# Mutating an antibody Fv against peptide deformylase

Peptide deformylase is the enzyme that removes the formyl group from the first methionine of newly made bacterial proteins. The site in question spans several strands, their neighboring loops and part of a helix.

Target sequence: MIKKICLLGDPRLYEVSKEVKQEETEQMKVLQQDLHDTMMEYRRVHHAGRAIAAPQIGVRKRVLYMNTGQPVLFINPVLEFPDMEKMEVLDDCMSFPGLRVWVERYGRCRIHYRDLDWKEYSMELEGDLAELLQHEYDHLDGILATMRARDSRSFVMTDE

Starting antibody Fv: VH: EVQLVESGGGLVQPGGSLRLSCAASGYLIYFRGTHWVRQAPGKGLEWVGMIKPYLDEIRFNPNFKDRFTISADTSKNTAYLQMNSLRAEDTAVYYCATRGVAPTAFDYWGQGTLVTVSS VL: DIQMTQSPSSLSASVGDRVTITCKSSQSLYNEKRNKNALAWYQQKPGKAPKLLIYWADKLESGVPSRFSGSGSGTDFTLTISSLQPEDFATYYCQQYLELPFTFGQGTKVEIK

Predicted complex (target, then binder):
């Protein structure tokens, strides 16, 4: 089902999401469909959106959904950073359409997660996908890209 | 846990064909490239080629380009090495392997599958 | 193609010995983007797949004993085993991953004296 996206200023975006328990996996199938449908509708309208976090539709669970050509559900993800190299990127978000933010992200990350069968996976990411997953992961801790702006001059409007 | 398992090796006559499989678990081959490396009996290691489905990227060692092809079925999380016009010198153990982003070398290998090309 | 030449091709050593294996590449392995040399070392025992020991020329892979170390830069690289153990009898390969096709050294077989 297509769900309403929580926009910048909604207090629910600042809440810390809770871990999913193994017995909740049937409920996560419904959540996956909701995340998929919501992201794909956003993509249809805005021609953007490759990932979405559960809190962006008001669900306080540590779940991310990504579809860059293959759908991936991340249950209880944990990020780690294999080195300290950083890159400056212009971040965007479904929760603030038309606004982009200059932020600093790690150039590489590793994400550990479970799927719907409770199987463990890791994913090795660099560049664009590393930025994407760091952005989505932050939502699980109530962190928006606007909170990572380098300074008050780091905001850019894109819808001209 | 990351694991790779090769299969499909066996005995084949010169000029024949064989398809090897590399089934991965613990990661998605769509996002992490699959490489093929071979080792002839008593010899060293030779890189055969690779596929990265996310980037639509396939690369070959020039020595194999016209005879070998690499593909993937991301729904089965499995990569394939199709070998055609096989020759005696293609007799080897064939490994699949993958690379990380921090150790960009081959950090995980399968146990290999033996291909024997003889009459 | 970048050629990789190992020496020696084989050696005999006793448990506790310091062992040094060298690897030369036909061109520099320095990766400017990463500021590191794109060289790995692998250990292979008979009937087994290679095992990664060292990457970026001098970084120890997780779970590899600290008696293994790598050094060198540009075209000249060294794998050192500071105190040889019985489980270290194997063939060792260097590998460049700077550019395709990836290439390996011919191998160095380490045997018990």
């Amino acid at each position: 089902m297509i769900k309403k996206i929580c926009l910048l200023g909604d207090p629910r975006l600042y809440e810390v999401s809770k871990e999913v328990k193994q017995e909740e996996t049937e409920q996560m199938k419904v959540l996956q469909q909701d995340l998929h449908d919501t992201m794909m509708e956003y993509r249809r309208v805005h021609h953007a959106g490759r990932a979405i976090a559960a809190p962006q539709i008001g669900v306080r669970k540590r779940v991310l959904y990504m579809n860059t050509g293959q759908p991936v559900l991340f249950i209880n993800p944990v990020l780690e950073f294999p080195d300290m190299e950083k890159m400056e990127v212009l971040d965007d978000c479904m929760s603030f359409p038309g606004l982009r933010v200059w932020v600093e992200r790690y150039g590489r990350c590793r994400i550990h997660y479970r799927d719907l069968d409770w199987k463990e996976y890791s994913m090795e990411l660099e560049g664009d996908l590393a930025e994407l997953l760091q952005h989505e992961y932050d939502h699980l801790d109530g962190i928006l890209a606007t909170m990572r702006a380098r300074d008050s001059r780091s905001f850019v409007m894109t819808d001209e | 846990e990351v694991q790779l398992v090769e299969s499909g090796g066996g005995l084949v006559q010169p000029g024949g064909s064989l398809r090897l499989s590399c089934a991965a678990s613990g990661y998605l081959i769509y996002f992490r490239g699959t490489h093929w490396v071979r080792q002839a009996p008593g010899k060293g290691l030779e890189w055969v080629g690779m596929i990265k489905p996310y980037l639509d990227e396939i690369r070959f060692n020039p020595n194999f380009k016209d005879r070998f092809t690499i593909s993937a079925d991301t729904s089965k999380n499995t990569a394939y090495l199709q070998m055609n016009s096989l020759r005696a010198e293609d007799t080897a153990v064939y490994y699949c392997a993958t690379r990380g982003v921090a150790p960009t070398a081959f950090d995980y290998w399968g146990q290999g599958t033996l291909v024997t090309v003889s009459s | 193609d970048i050629q990789m030449t190992q020496s020696p091709s084989s050696l005999s050593a006793s448990v506790g010995d310091r062992v040094t294996i060298t690897c030369k590449s036909s061109q520099s392995l320095y990766n400017e983007k990463r500021n590191k040399n794109a060289l790995a070392w692998y250990q292979q025992k008979p009937g087994k797949a290679p095992k990664l020991l060292i990457y970026w020329a001098d970084k120890l892979e997780s779970g590899v004993p600290s008696r293994f170390s790598g050094s060198g830069s540009g075209t000249d690289f060294t794998l050192t085993i500071s105190s040889l153990q019985p489980e270290d009898f194997a063939t060792y390969y260097c590998q460049q991953y700077l550019e395709l096709p990836f290439t390996f050294g011919q191998g160095t077989k380490v045997e018990i004296k």

All structures and outcomes here come from computational prediction, and real binding may differ. Antibody residues carry VH or VL and are numbered sequentially along each chain; unprefixed residues belong to the target. Each step is compared with the working design, the best so far.

## Step 1: VH tyrosine 54 to glutamine, VH glycine 100 to tryptophan

VH Tyr54 packs against Leu129, while VH Gly100 grazes Glu124. What happens when one position loses a ring and the other gains one?

The pair is predicted to destabilize the complex severely and is dropped. No reliable pose emerges, so neither the lost packing nor the added bulk can be singled out.

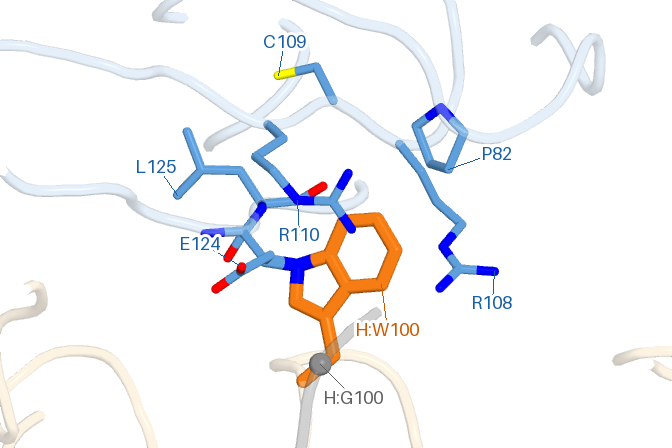
VH glycine 100 to tryptophan near Arg108, Arg110 and Glu124, with the old side chain gray, the new one orange and target residues blue. Only one of the repeated predictions is pictured each time, with dashes for its possible hydrogen bonds; the text follows the consensus of the predictions, so the two can differ.

## Step 2: VH alanine 102 to serine, VL asparagine 31 to alanine

VH Ala102 rests on Pro82, and VL Asn31 has no steady target contact. Does moving polarity between these positions matter?

Predicted binding is essentially unchanged, and the working design stays. VH Ser102 keeps Pro82 and adds a backbone hydrogen bond to Arg110, VL Ala31 makes no lasting contact, and VL Arg34 gains a salt bridge with Glu85. Such polar contacts may only repay the cost of displacing water.

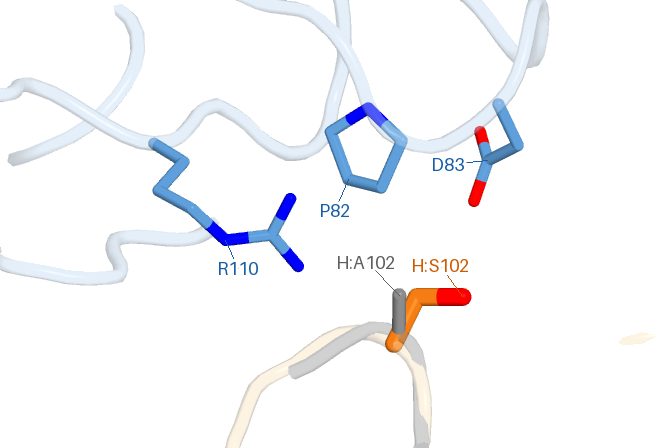
VH alanine 102 to serine beside Pro82, Asp83 and Arg110.

## Step 3: VH glycine 100 to tryptophan, VH proline 103 to serine

VH Gly100 only brushes Glu124, and VH Pro103 has no stable contact. How does CDR-H3 respond to both mutations?

They are expected to hurt badly and are discarded. The variant has no dependable pose. Glycine and proline both shape a backbone, so replacing them together may alter the loop in this design.

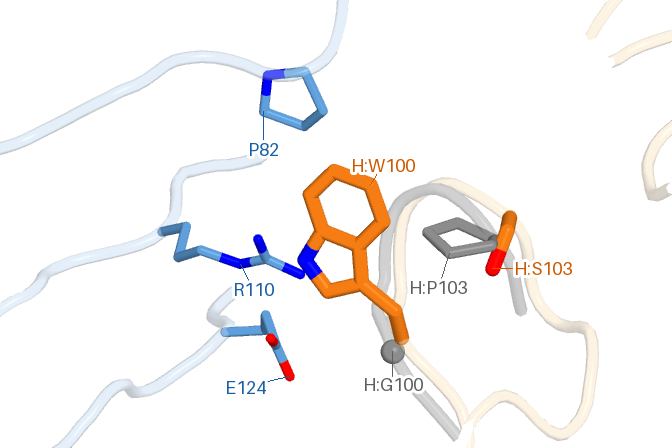
VH glycine 100 to tryptophan and VH proline 103 to serine near Pro82, Arg110 and Glu124.

## Step 4: VH arginine 32 to glutamine, VL glutamate 32 to serine

VH Arg32 forms a salt bridge with Glu124, while VL Glu32 has no regular partner on the target. What follows from neutralizing both?

The modelled interface improves, and this becomes the working design. VH Gln32 packs on Glu124 and hydrogen-bonds to its backbone, while VL Ser32 remains unengaged. VH Leu28 gains Met123 and VH Tyr54 gains Asp128, although VH Val101 loses Arg108 and Glu124. A shorter amide may fit this strand better than arginine, but the two mutations share the credit.

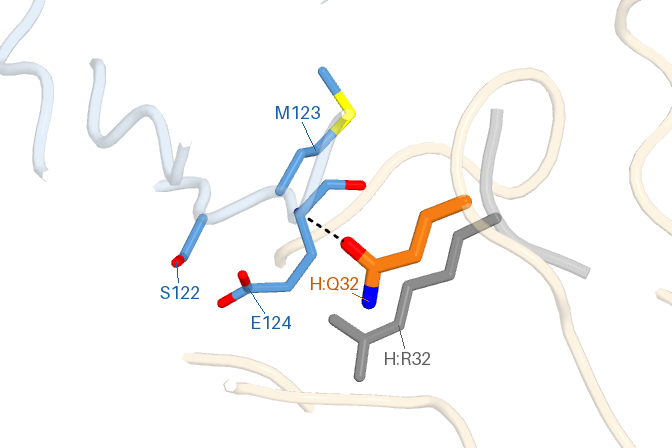
VH arginine 32 to glutamine beside Ser122, Met123 and Glu124.

## Step 5: VH glutamine 32 to leucine, VH arginine 99 to histidine

Both old residues hydrogen-bond to the backbone of Glu124, and VH Arg99 also pairs with Glu126. How do leucine and histidine compare?

This variant is predicted to bind more weakly and is set aside. VH Leu32 hardly reaches Glu124, and VH His99 has no steady contact. Leucine's side chain cannot hydrogen-bond, and histidine is shorter than arginine and mostly neutral, which plausibly explains the loss.

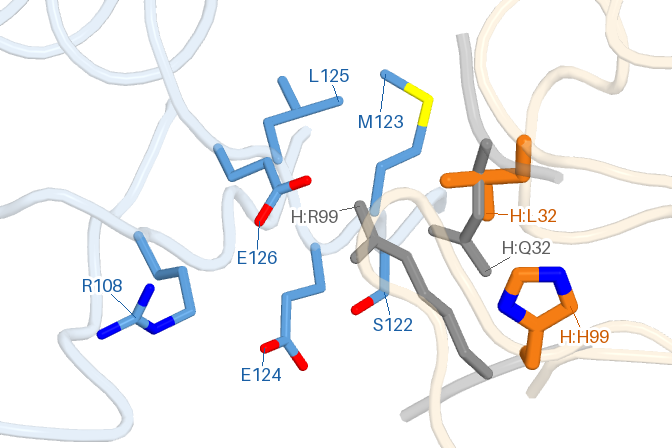
VH glutamine 32 to leucine and VH arginine 99 to histidine near Glu124 and Glu126.

## Step 6: VH glycine 100 to leucine, VH proline 103 to valine

VH Gly100 now skims Arg108 and Glu124, and VH Pro103 packs on Arg108. What do two branched hydrophobic residues do here?

The modelled interface deteriorates sharply, so neither is kept. Without a trustworthy pose the cause is uncertain, though both backbone-shaping residues have again been replaced together.

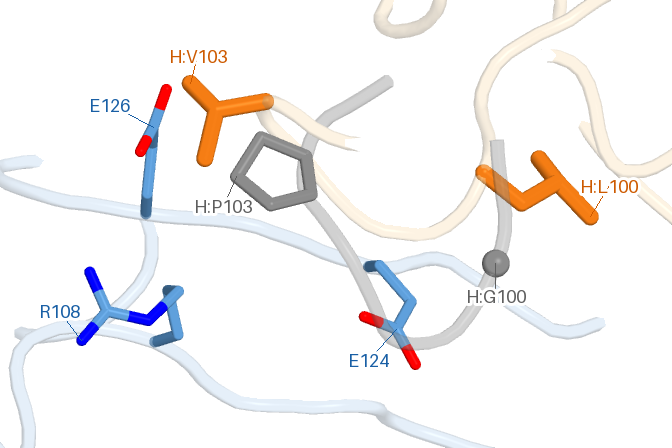
VH glycine 100 to leucine and VH proline 103 to valine near Arg108, Glu124 and Glu126.

## Step 7: VH tyrosine 30 to glutamine, VH phenylalanine 31 to glutamate

VH Tyr30 lies against Gly69 and Gln70 and hydrogen-bonds to the backbone of Thr68. VH Phe31 packs among Met66, Val72, Met123 and Leu129. What is the effect of making both more polar?

The mutations are expected to hurt greatly and are rejected. No convincing pose remains. Burying a carboxylate among hydrophobic side chains is probably costly, and losing the tyrosine may add to that.

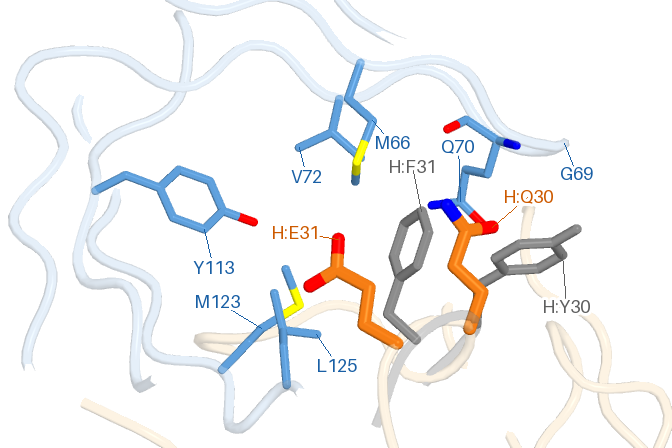
VH tyrosine 30 to glutamine and VH phenylalanine 31 to glutamate, laid onto the working design's pose near Met66, Gln70, Val72 and Met123.

## Step 8: VH leucine 28 to isoleucine, VH tyrosine 30 to isoleucine

VH Leu28 sits against Val72, Tyr121 and Met123, while VH Tyr30 meets Thr68, Gly69 and Gln70. How does isoleucine serve at both positions?

A much weaker complex is predicted, with no settled pose, and the working design stands. Isoleucine branches closer to the backbone than leucine and lacks tyrosine's ring and hydroxyl, so hydrophobicity alone seems insufficient.

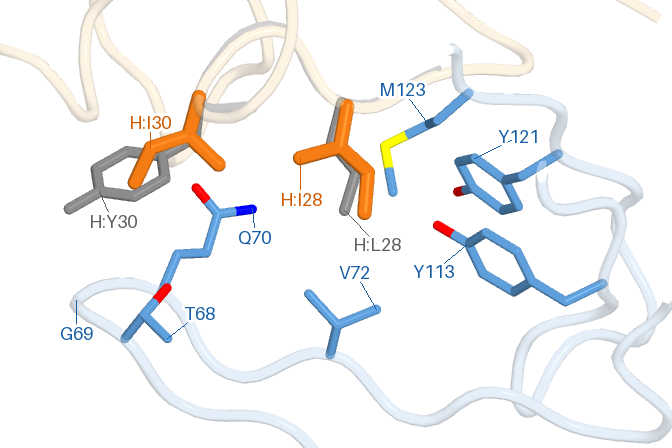
VH leucine 28 and VH tyrosine 30 to isoleucine, laid onto the working design's pose near Gln70, Val72 and Tyr121.

## Step 9: VH leucine 55 to lysine, VH glycine 100 to tryptophan

VH Leu55 has no consistent contact, and VH Gly100 lightly touches Arg108 and Glu124. What comes of adding a charge and a large ring?

The pair is predicted to stabilize the complex and enters the working design. VH Lys55 forms a salt bridge with Asp128, and VH Trp100 spreads over Arg110, Ser122, Met123 and Glu124. VH Val101 regains Glu124, although some contacts go, including the salt bridge from VH Arg99 to Glu126.

The broad ring plausibly suits this strand surface. Since the same tryptophan appears in steps 1 and 3, its value evidently depends on the surrounding sequence.

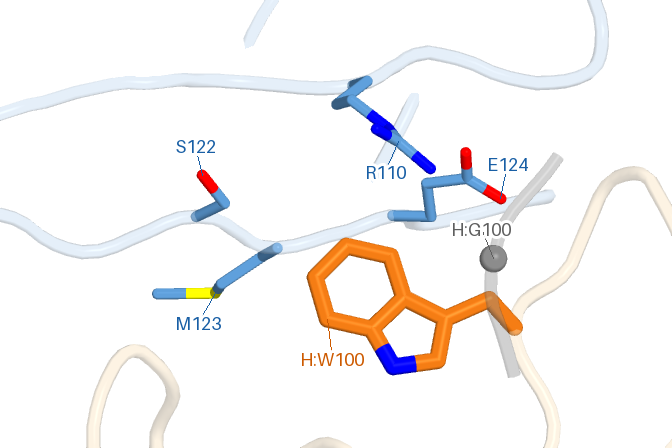
VH glycine 100 to tryptophan beside Arg110, Ser122, Met123 and Glu124.

## Step 10: VH leucine 28 to asparagine, VL arginine 34 to asparagine

VH Leu28 packs on Val72 and Tyr121. VL Arg34 lies against Arg108, despite their matching charges. How do two small amides fare?

They are predicted to destabilize the complex heavily and are not retained. The pose becomes unreliable. Any relief of charge repulsion is perhaps outweighed by lost packing at either position.

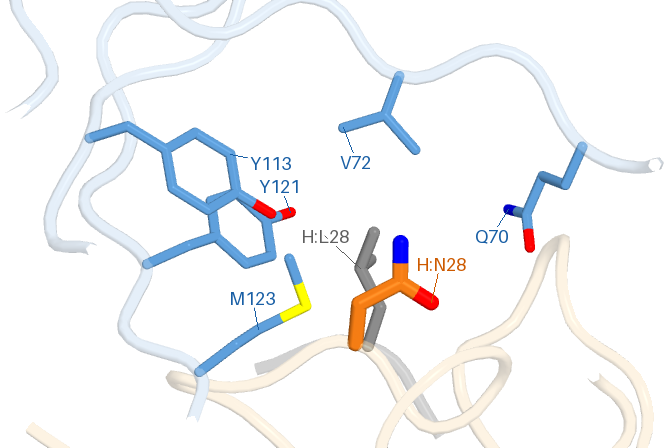
VH leucine 28 to asparagine near Val72, Tyr121 and Met123.

## Step 11: VH tyrosine 27 to asparagine, VH tyrosine 30 to aspartate

VH Tyr27 grazes Tyr121 and Ser122, and VH Tyr30 covers Gly69 and Gln70. What happens when both rings give way to short polar groups?

Binding is expected to be far weaker, so both tyrosines stay. No credible pose is found. Lost packing at VH position 30 is a possible cause, but VH Tyr27 may also support the loop.

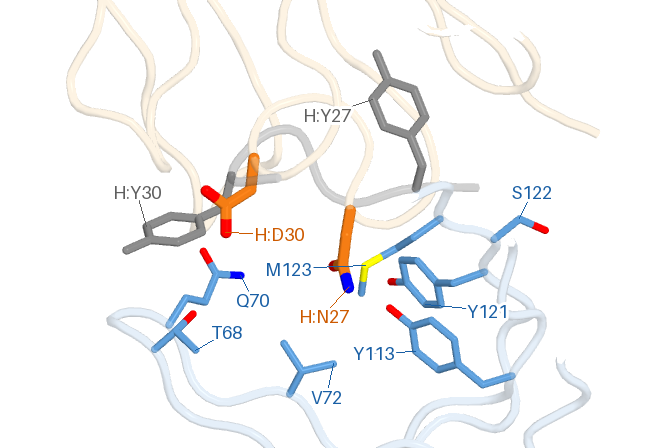
VH tyrosine 27 to asparagine and VH tyrosine 30 to aspartate, laid onto the working design's pose near Thr68, Gln70 and Tyr121.

## Step 12: VH phenylalanine 31 to leucine, VH lysine 55 to histidine

VH Phe31 contacts Met66, Val72, Met123 and Leu129, while VH Lys55 pairs with Asp128. Where do these substitutions lead?

The modelled interface deteriorates, and the mutations are left behind. VH Leu31 keeps the other hydrophobic partners but misses Val72, and VH His55 scarcely meets Asp128. VH Trp100 loses its packing on Glu124, and VH Val101 its hydrogen bond there. A less complete hydrophobic fit may contribute, and a new salt bridge from VH Lys52 to Glu126 does not compensate.

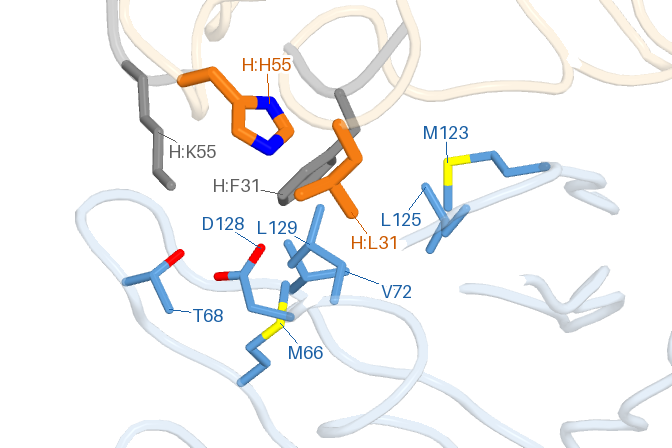
VH phenylalanine 31 to leucine and VH lysine 55 to histidine near Met66, Val72, Asp128 and Leu129.

## Step 13: VH leucine 28 to isoleucine, VH lysine 55 to glutamate

VH Leu28 rests on Val72 and Tyr121, and VH Lys55 bridges to Asp128. What results from changing one's branching and reversing the other's charge?

The combination is expected to hurt severely and is abandoned. There is no firm pose to inspect. Glutamate could repel Asp128, and isoleucine may fit poorly, as suspected in step 8.

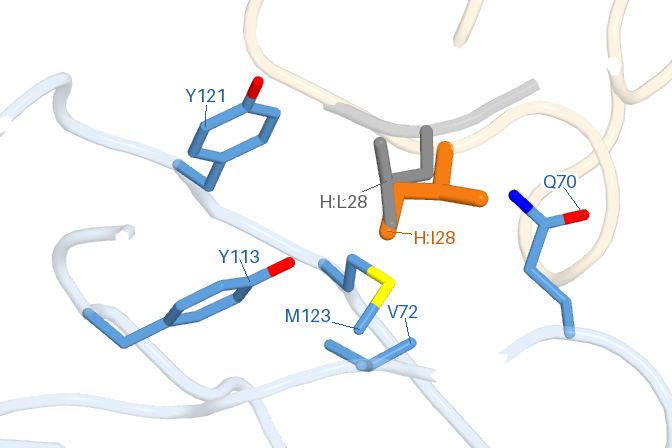
VH leucine 28 to isoleucine near Val72, Tyr121 and Met123.

## Step 14: VH tyrosine 27 to serine, VH glutamine 32 to histidine

VH Tyr27 brushes Tyr121 and Ser122, while VH Gln32 hydrogen-bonds to the backbone of Glu124. How does CDR-H1 take these mutations?

The variant is predicted to bind much more weakly, leaving the working design unchanged. VH Ser27 keeps the same faint contacts, but VH His32 disengages and VH Val101 loses its backbone hydrogen bond to Glu124. Histidine may be unable to match glutamine's geometry, though an indirect role for the tyrosine remains possible.

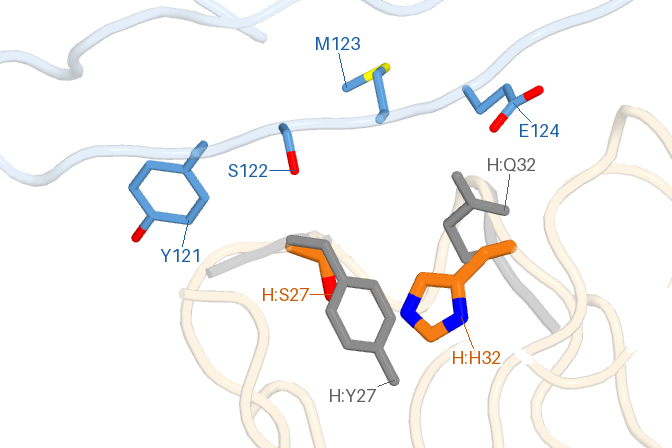
VH tyrosine 27 to serine and VH glutamine 32 to histidine near Tyr121, Ser122 and Glu124.

## Step 15: VH lysine 52 to isoleucine, VH proline 103 to serine, VH threonine 104 to glutamate

VH Pro103 just reaches Glu124, and the other two have no steady contact. What do mutations at these peripheral positions do?

Together they are expected to help, and all three are kept. VH Ile52 and VH Ser103 make no lasting contact, and VH Glu104 sits near the like-charged Glu126. The polar bonds from VH Tyr54 and VH Lys55 to Asp128 disappear. These contacts do not explain the gain, which might arise from loop shape.

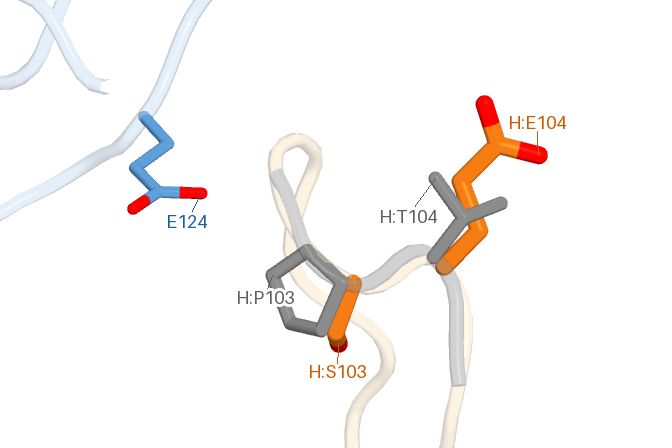
VH proline 103 to serine and VH threonine 104 to glutamate near Glu124.

## The resulting design

The best design combines the mutations of steps 4, 9 and 15. It is predicted to bind far more tightly than the start, with a confidently modelled interface.

Final sequence: VH: EVQLVESGGGLVQPGGSLRLSCAASGYLIYFQGTHWVRQAPGKGLEWVGMIIPYKDEIRFNPNFKDRFTISADTSKNTAYLQMNSLRAEDTAVYYCATRWVASEAFDYWGQGTLVTVSS VL: DIQMTQSPSSLSASVGDRVTITCKSSQSLYNSKRNKNALAWYQQKPGKAPKLLIYWADKLESGVPSRFSGSGSGTDFTLTISSLQPEDFATYYCQQYLELPFTFGQGTKVEIK

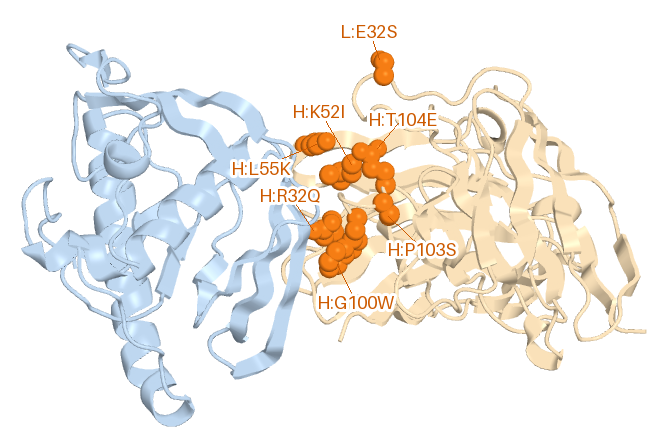
The whole final complex, with the target pale blue, the antibody pale orange and side chains that differ from the start as orange spheres.

## What this target wants from a binder

The predictions favor a close-fitting CDR-H1: VH Leu28 against Val72, Tyr121 and Met123, VH Tyr30 along Thr68 to Gln70, and aromatic VH Phe31 among Met66, Val72, Met123, Leu125 and Leu129. VH Tyr54 adds packing on Leu129.

Along the neighboring strand, they favor backbone hydrogen bonding, from VH Gly26 to Ser122 and from VH Gln32, VH Val101 and VH Ala102 to Glu124. The broad ring of VH Trp100 covers this strand, given a compatible surrounding sequence. Salt bridges seem more negotiable: VL Arg34 pairs with Asp83, but those from VH positions 32 and 55 are absent at the end.

The predictions disfavor replacing VH Tyr27, VH Leu28, VH Tyr30 or VH Phe31, putting leucine or histidine at VH position 32, and placing an acid opposite Asp128. Because every mutation comes with at least one other, these preferences remain inferences.